Student: Which surface of the target does this binder cover?

Tutor: It lies across several helices and a neighbouring patch of loops and strands on a MarR family winged helix-turn-helix transcriptional regulator from an uncultured Megasphaera species. All structures and binding changes here are computed, and none is confirmed by measurement.

Student: The target's sequence is: MDHLQAGHFFGIINRRSQAFITWACQAWNLSYSEYITLMALYQNDGCSQNDLCASLQSDKAMTARNVKLLEEKGFVRREQSGADKRFKYLSLTDQALAVQGKLESILKSWTDCVSRGIDEATLAKALSIMQLVADNAVHSDFALVWPEGREQHEK

The starting binder, an antibody Fv, is: VH: EVQLLESGPELVRLGASVKVSCKASGYTSTGGRMYWVKQSHGKSLEWIGYINIGPGRTSYNQKFKGKATLTVDKSSSTAFMHLNSLTSEDSAVYYCARKPAPESIFRVNLYWGQGTSVTVSS VL: DIVMTQAAPSVPVTPGESVSISCRSSKSLLDVLGFIELYWFLQRPGQSPQLLIYRAFNRASGVPDRFSGSGSGTAFTLRISKVEAEDVGVYYCMQELEDTGTFGGGTKLDVK

The two are predicted to dock like this:
Amino acid sequence: MDHLQAGHFFGIINRRSQAFITWACQAWNLSYSEYITLMALYQNDGCSQNDLCASLQSDKAMTARNVKLLEEKGFVRREQSGADKRFKYLSLTDQALAVQGKLESILKSWTDCVSRGIDEATLAKALSIMQLVADNAVHSDFALVWPEGREQHEK
Amino acid sequence: EVQLLESGPELVRLGASVKVSCKASGYTSTGGRMYWVKQSHGKSLEWIGYINIGPGRTSYNQKFKGKATLTVDKSSSTAFMHLNSLTSEDSAVYYCARKPAPESIFRVNLYWGQGTSVTVSS
Amino acid sequence: DIVMTQAAPSVPVTPGESVSISCRSSKSLLDVLGFIELYWFLQRPGQSPQLLIYRAFNRASGVPDRFSGSGSGTAFTLRISKVEAEDVGVYYCMQELEDTGTFGGGTKLDVK
Repeated sequence: MDHLQAGHFFGIINRRSQAFITWACQAWNLSYSEYITLMALYQNDGCSQNDLCASLQSDKAMTARNVKLLEEKGFVRREQSGADKRFKYLSLTDQALAVQGKLESILKSWTDCVSRGIDEATLAKALSIMQLVADNAVHSDFALVWPEGREQHEK
Repeated sequence: EVQLLESGPELVRLGASVKVSCKASGYTSTGGRMYWVKQSHGKSLEWIGYINIGPGRTSYNQKFKGKATLTVDKSSSTAFMHLNSLTSEDSAVYYCARKPAPESIFRVNLYWGQGTSVTVSS
Repeated sequence: DIVMTQAAPSVPVTPGESVSISCRSSKSLLDVLGFIELYWFLQRPGQSPQLLIYRAFNRASGVPDRFSGSGSGTAFTLRISKVEAEDVGVYYCMQELEDTGTFGGGTKLDVK
């Protein structure tokens, strides 16, 4: 794999996806990061904020900010499980459920556009490969990837 | 490690009701879904429905609407399936299965209970 | 109503051989997020089902490399290379498109 070329392609795809989603979500006053957070909650209704943070591979402060904004906008509610304050979870509101189909269609429209000219079998294989690449990135140990960097951080 | 423990075998009469429980342990994450699956003796698996553990939101296969009711006791993290108006066709093993909130957006894990045998007698 | 069909109720195999198990859906299982919502399960004799493959292509945690999933559209295949004695059981495909699920009829793997 050409390492410079692969990094360039990932960068283009990410920047264009963010631009499109930001543009498409203006009707609901959602930023890109709020949209991504909400889409993860559609897959994980009732999860904790920590679960959501792990699912998104994001830092805790950013996740907390996005959850707060979604709550203020009426998409998410923070609830406690009974009397135990340690069991907090995030639930989708009826407002969020009512618009789920439209928000998901935004992503489908983008996926249809960028996958134009690719047959379903080839696309499915490509998605499987990209998922493996993403898993490798998520489970990477930076000190094992570039040991010289560990020495620099120990200064 | 996640473990699911279902309630013990049930022998019930025609027209009665039964409530099967499924309790998760060893699990620190909130959220996820509890699925319920039916298997009559010597037959294939049938998907009944699921419940979102936290909010209690449900989805049912059309065949089981009106027959099965799924609930969760939030204080004990125990899921329940209530079967009403039992007939001999309801005699089966009933499994619960937990899909926890994933550690990454794309990974799926599923943990199964041991199954609860329900026998409907006249 | 999405119908899942496993045309072969049983497939014989000799240990060490490879086998393929087929599943067909009545409609495409591609969801709006680009995932194919097709799942494979193994139920060994006397045991609960076990997830093998999720979203058509991905091995669940702890599932050996000899299991792989493939397919697209409405036709799906589970491949088992170098079958072992522990692979005996009934294999089910399942779809979970649009918040409801449906199992196929199952395919029994008969080790000769």

I'll mark heavy and light chain residues H: and L:, leaving target residues unprefixed. Numbering runs sequentially along each chain.

The backbone of H:G54, in CDR-H2, hydrogen bonds to Y89. Would H:G54N be expected to raise or lower binding relative to the incumbent, our best design so far?

Tutor: Lower it, most likely, and by a lot. The variant has no reliable pose, so contacts cannot explain the loss. Glycine allows unusual backbone angles, and the loop as it stands may struggle to fit asparagine.

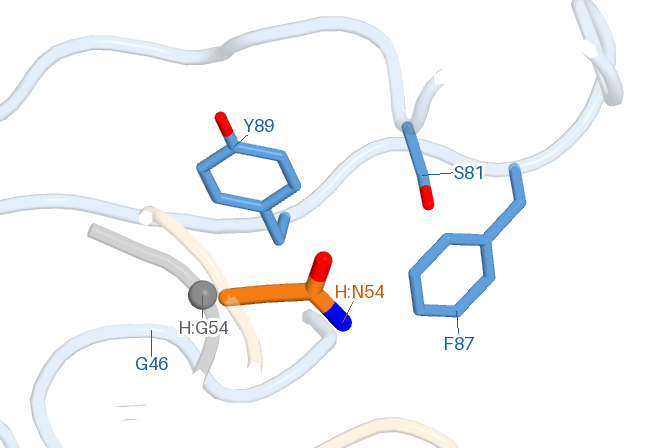
H:G54N is shown near G46, S81, F87 and Y89, with the old side chain gray, the new one orange and target residues blue. Each close-up shows one of several predicted models, with close polar atoms joined by dashes; only those that persist from model to model count as bonds in the text.

Student: H:R107, in CDR-H3, forms a salt bridge with D135. How's binding affected by H:G54N + H:R107K?

Tutor: Very negatively, in the prediction, and again the pose is uncertain. Lysine keeps the charge, but H:G54N alone already does great harm, so we learn little about H:R107K.

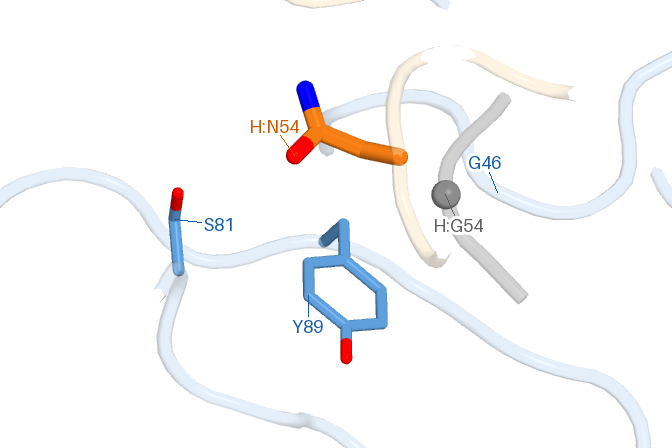
The H:G54N edit of this pair is shown near G46, S81 and Y89.

Student: H:P55 rests against D45, G46, Y89 and S91. How does H:P55R compare with the incumbent in affinity?

Tutor: It is predicted to fall far short, with no dependable structure to inspect. A long, charged side chain may fit poorly where a compact ring meets the target's loop and strand.

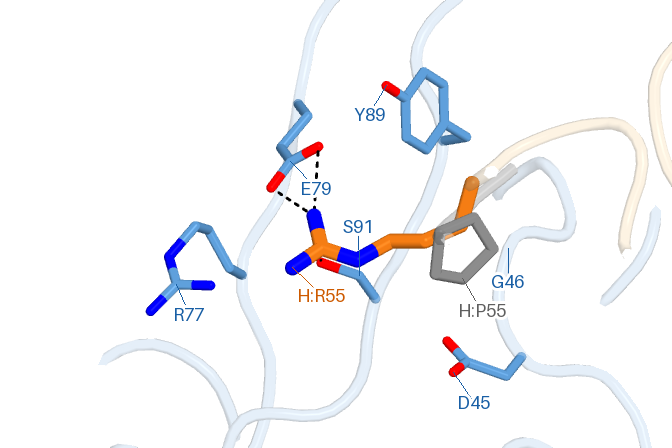
H:P55R is shown with D45, G46, Y89 and S91.

Student: H:G31, in CDR-H1, only grazes G46 and C47. Does binding rise after H:G31F?

Tutor: No, predicted binding falls. Where the ring would sit is unresolved, though there may simply be too little room for it.

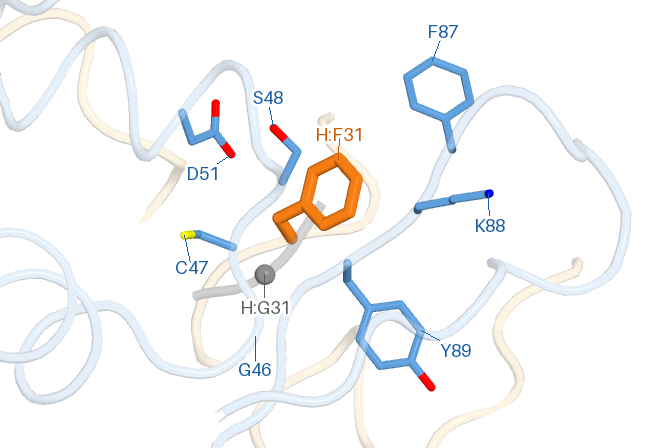
H:G31F is shown near G46, C47, D51 and Y89.

Student: H:I105 brushes S55, and H:R107 pairs with D135. What does H:I105G + H:R107K do to affinity?

Tutor: Lowers it, by the computation, and no trustworthy pose emerges. Glycine could loosen CDR-H3, or lysine could pair less well with D135, but the two effects cannot be separated.

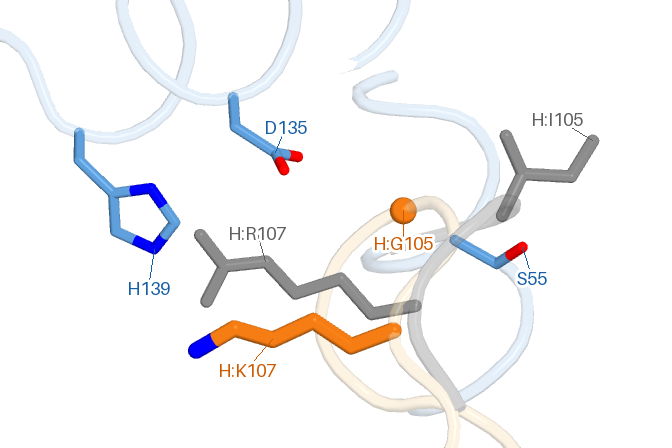
H:I105G + H:R107K is shown with S55, D135 and H139.

Student: L:F57, in CDR-L2, lies against A124 and S128. Should we expect L:F57S to raise or lower binding?

Tutor: Lower it sharply, most likely. The new contacts are uncertain, but serine presumably cannot cover those small helix residues as a broad ring does.

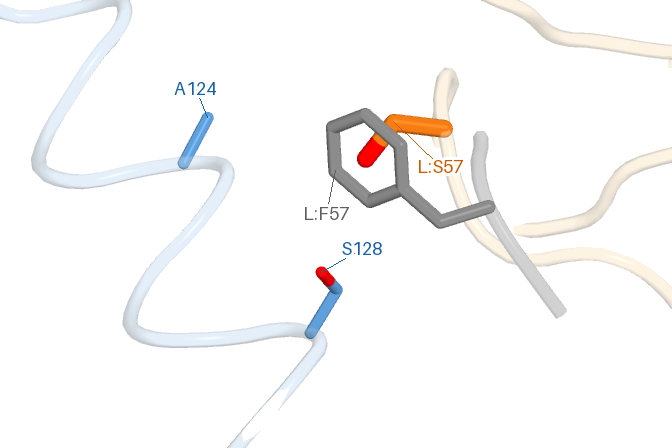
L:F57S is shown beside A124 and S128.

Student: L:L33, in CDR-L1, touches L107. How's binding affected by L:L33Y?

Tutor: Very positively, the prediction says, and this becomes the incumbent. The tyrosine sits against M39, Q43 and E104 and hydrogen bonds to E104. A ring with a polar tip seems to suit this partly greasy, partly polar helical surface. That apparently outweighs losing the H:S29 hydrogen bond to D51 and the L:F57 contact with A124.

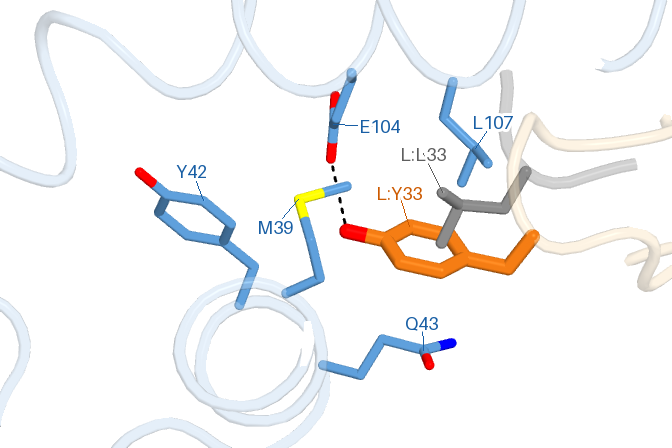
L:L33Y is shown among M39, Y42, Q43, E104 and L107.

Student: H:P102 leans on N44, while H:S104 just reaches D135 and H139. How does H:P102G + H:S104H compare with the new incumbent?

Tutor: It matches it closely in predicted affinity, so neither edit is kept. The glycine backbone hydrogen bonds to N44, the histidine only skims S55, and H:A101 moves its contact from D51 to C47. It looks like an even trade.

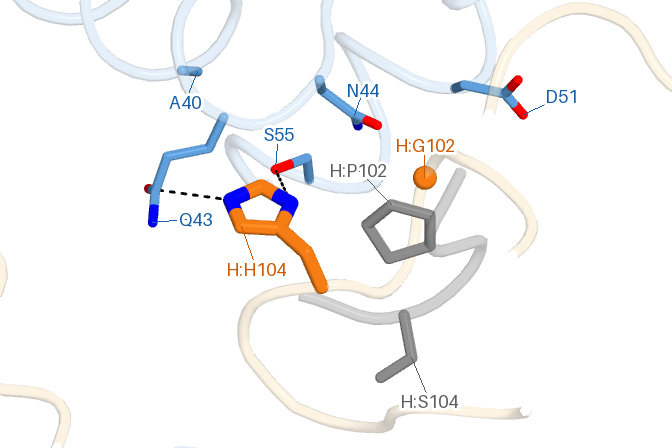
H:P102G + H:S104H is shown near N44, D51 and S55, with the old binder laid onto the new pose.

Student: H:A101 contacts D51, and H:I105 hardly meets S55. Does binding rise after H:A101F + H:I105A?

Tutor: Yes, it is predicted to rise, and both edits join L:L33Y in the incumbent. The phenylalanine spreads over N44, D45, G46, C47 and D51, while the alanine lightly touches A54, S55, Q57 and V138. H:S104 gains a hydrogen bond to H139 and L:F57 regains A124, though H:P102 leaves N44 and L:S72 leaves A121. Covering the target's loop with a ring is a plausible cause, but the smaller alanine may also help CDR-H3 settle.

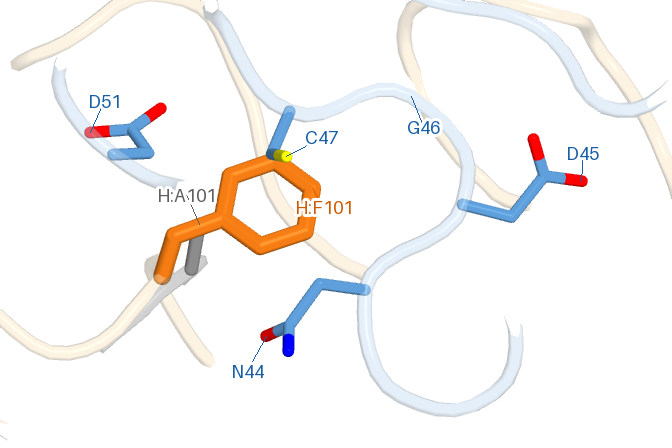
The H:A101F edit is shown with N44, D45, G46, C47 and D51.

Student: H:S104 now lies against H139 and hydrogen bonds to it. What does H:S104I do to affinity?

Tutor: Lowers it, as modelled. Isoleucine contacts V138 instead and has no hydroxyl to offer H139. Elsewhere H:G31, H:R33 and H:N52 gain hydrogen bonds, but H:R57 loses its bond to the L92 backbone, and H:P55 and H:F101 come off D45. A small polar residue seems the better fit here.

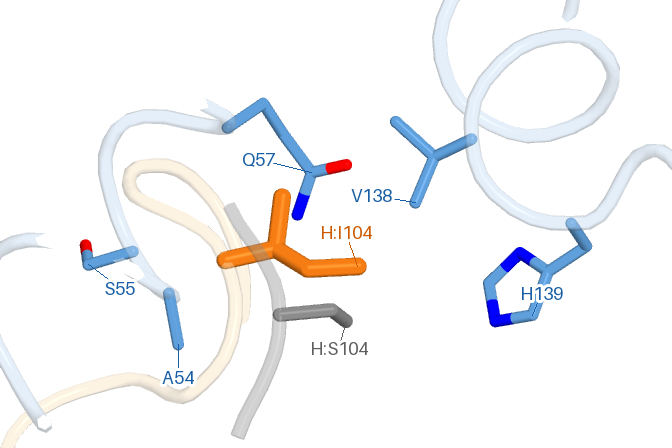
H:S104I is shown near S55, Q57, V138 and H139.

Student: H:R57 forms a salt bridge with D45, hydrogen bonds to the L92 backbone and touches L97. H:R107 pairs with D135 and also contacts and hydrogen bonds to H139. Would H:R57W + H:R107H be expected to raise or lower binding?

Tutor: Lower it greatly, most likely. Tryptophan lies against D45 and S91, and histidine hydrogen bonds to D135, but both salt bridges vanish. The pose shifts, bringing new backbone hydrogen bonds to D51 and Q57 while H:F101 leaves D45 and G46. Lost charge pairing is the likely cost, though its division between the edits is unknown.

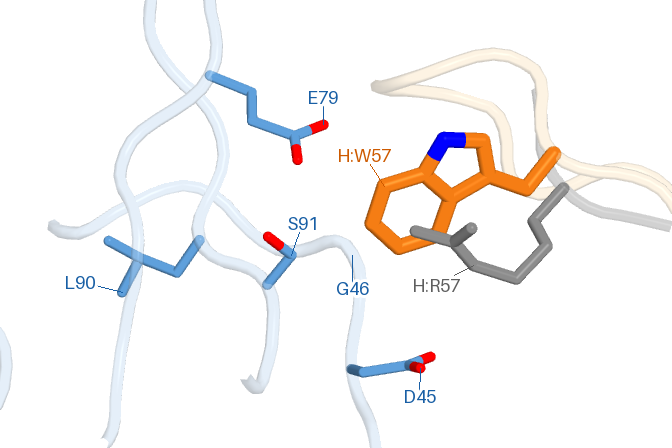
The H:R57W edit is shown near D45, G46 and S91, with the old binder laid onto the new pose.

Student: How's binding affected by H:R57L alone, replacing that same partner of D45, L92 and L97?

Tutor: Very negatively, by the prediction. Leucine scarcely reaches D45, and although H:N52 picks up contacts there, H:P55 and H:F101 lose theirs. This isolates position 57, and suggests that its arginine anchors the binder to the acidic loop in a way that neutral, hydrophobic side chains cannot.

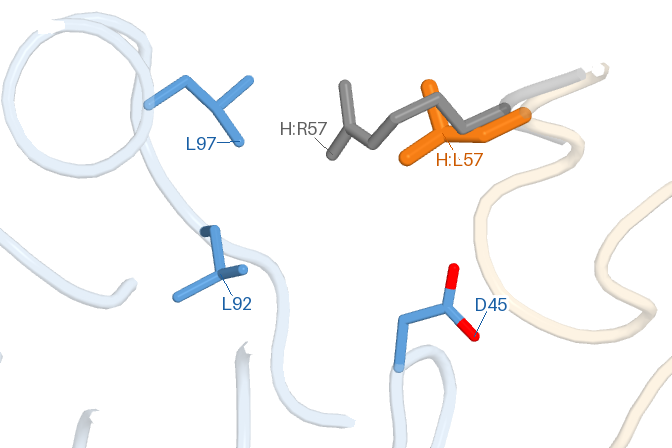
H:R57L is shown with D45, L92 and L97.

Student: L:L30 rests on L127, and L:Y33 meets M39, Q43 and E104. How does L:L30F + L:Y33E compare with the incumbent?

Tutor: Its computed affinity falls far short. The phenylalanine reaches E120 and A124 as well as L127, but the glutamate touches only L107, giving up the tyrosine's contacts. H:S104 also loses its bond to H139, and H:F106 its contact with D135. Removing the ring and putting an acid near E104 is the likelier culprit, though L:L30F could contribute.

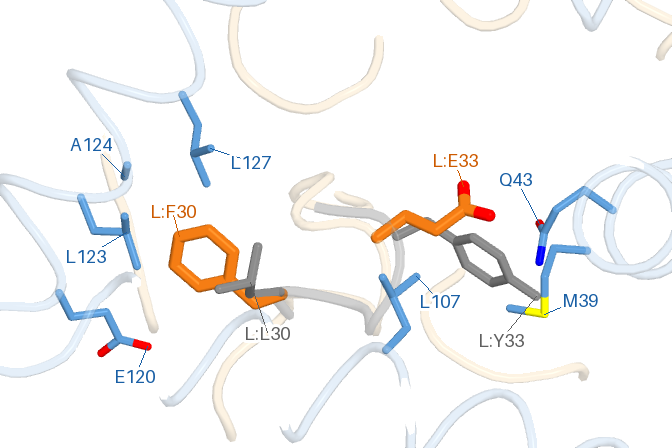
L:L30F + L:Y33E is shown with M39, Q43, L107, E120, A124 and L127.

Student: H:A105 makes only glancing contact with A54, S55, Q57 and V138. Does binding rise after H:A105P?

Tutor: No, it is expected to stay about flat, so alanine remains. Proline sits more closely against S55, Q57 and V138, while L:F57 loses A124. The changes may offset each other.

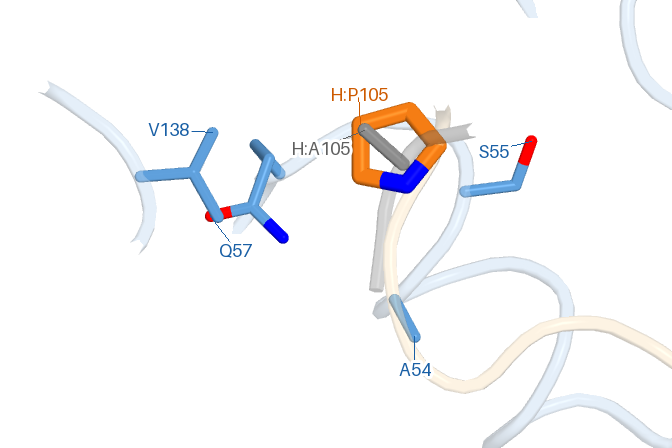
H:A105P is shown among A54, S55, Q57 and V138.

Student: H:G54 bonds to Y89 through its backbone, and H:P55 lies on D45, G46 and Y89. What does H:G54N + H:P55T do to affinity?

Tutor: Raises it, in the prediction, and the pair is kept. Asparagine preserves the backbone bond to Y89, nestles against G46 and Y89, and adds a hydrogen bond to the G46 backbone. Threonine touches Y89. H:N52 gains a bond to the D45 backbone, H:A105 settles on V138 and L:F35 on Q131, while H:T30 leaves F87 and H:R57 leaves L97.

Recall that H:G54N fares very badly in the starting design. Replacing the rigid proline next door may let the loop accommodate it. But the incumbent also carries other edits by now, and H:P55T never appears alone, so that remains an inference.

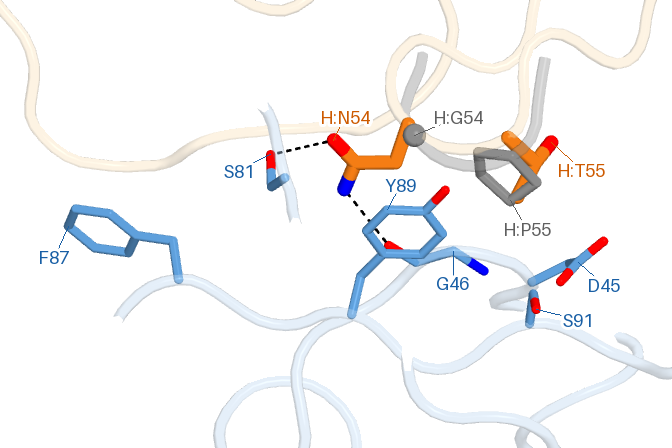
H:G54N + H:P55T is shown near D45, G46, Y89 and S91.

Student: Which design comes out best overall?

Tutor: The one carrying H:G54N + H:P55T + H:A101F + H:I105A + L:L33Y. It is predicted to bind far better than the start, and its interface is modelled with confidence.

Its sequence is: VH: EVQLLESGPELVRLGASVKVSCKASGYTSTGGRMYWVKQSHGKSLEWIGYININTGRTSYNQKFKGKATLTVDKSSSTAFMHLNSLTSEDSAVYYCARKPFPESAFRVNLYWGQGTSVTVSS VL: DIVMTQAAPSVPVTPGESVSISCRSSKSLLDVYGFIELYWFLQRPGQSPQLLIYRAFNRASGVPDRFSGSGSGTAFTLRISKVEAEDVGVYYCMQELEDTGTFGGGTKLDVK

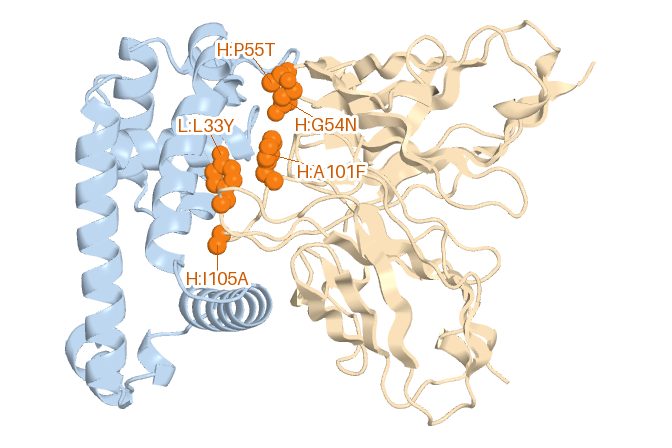
The whole final complex is shown with the target pale blue, the binder pale orange and the side chains that differ from the start as orange spheres.

Student: So what does this target want from a binder?

Tutor: The predictions favor arginines facing its aspartates: H:R57 at D45 and, less certainly because it is never edited alone, H:R107 at D135. They favor aromatic rings on the helices, with L:Y33 bonding to E104 and L:F57 covering A124 and S128, and a small polar H:S104 beside H139. Around the loop from N44 to C47 and nearby Y89, they favor two pairs: aromatic H:F101 with small H:A105, and hydrogen-bonding H:N54 with H:T55.

They argue against hydrophobic replacements for H:R57 or H:S104, shrinking L:F57 to serine, a bulky ring at H:G31, arginine at H:P55, and probably an acid in place of L:Y33. Asparagine at H:G54 is disfavored in the starting design, with proline beside it, so judge each edit together with its surroundings.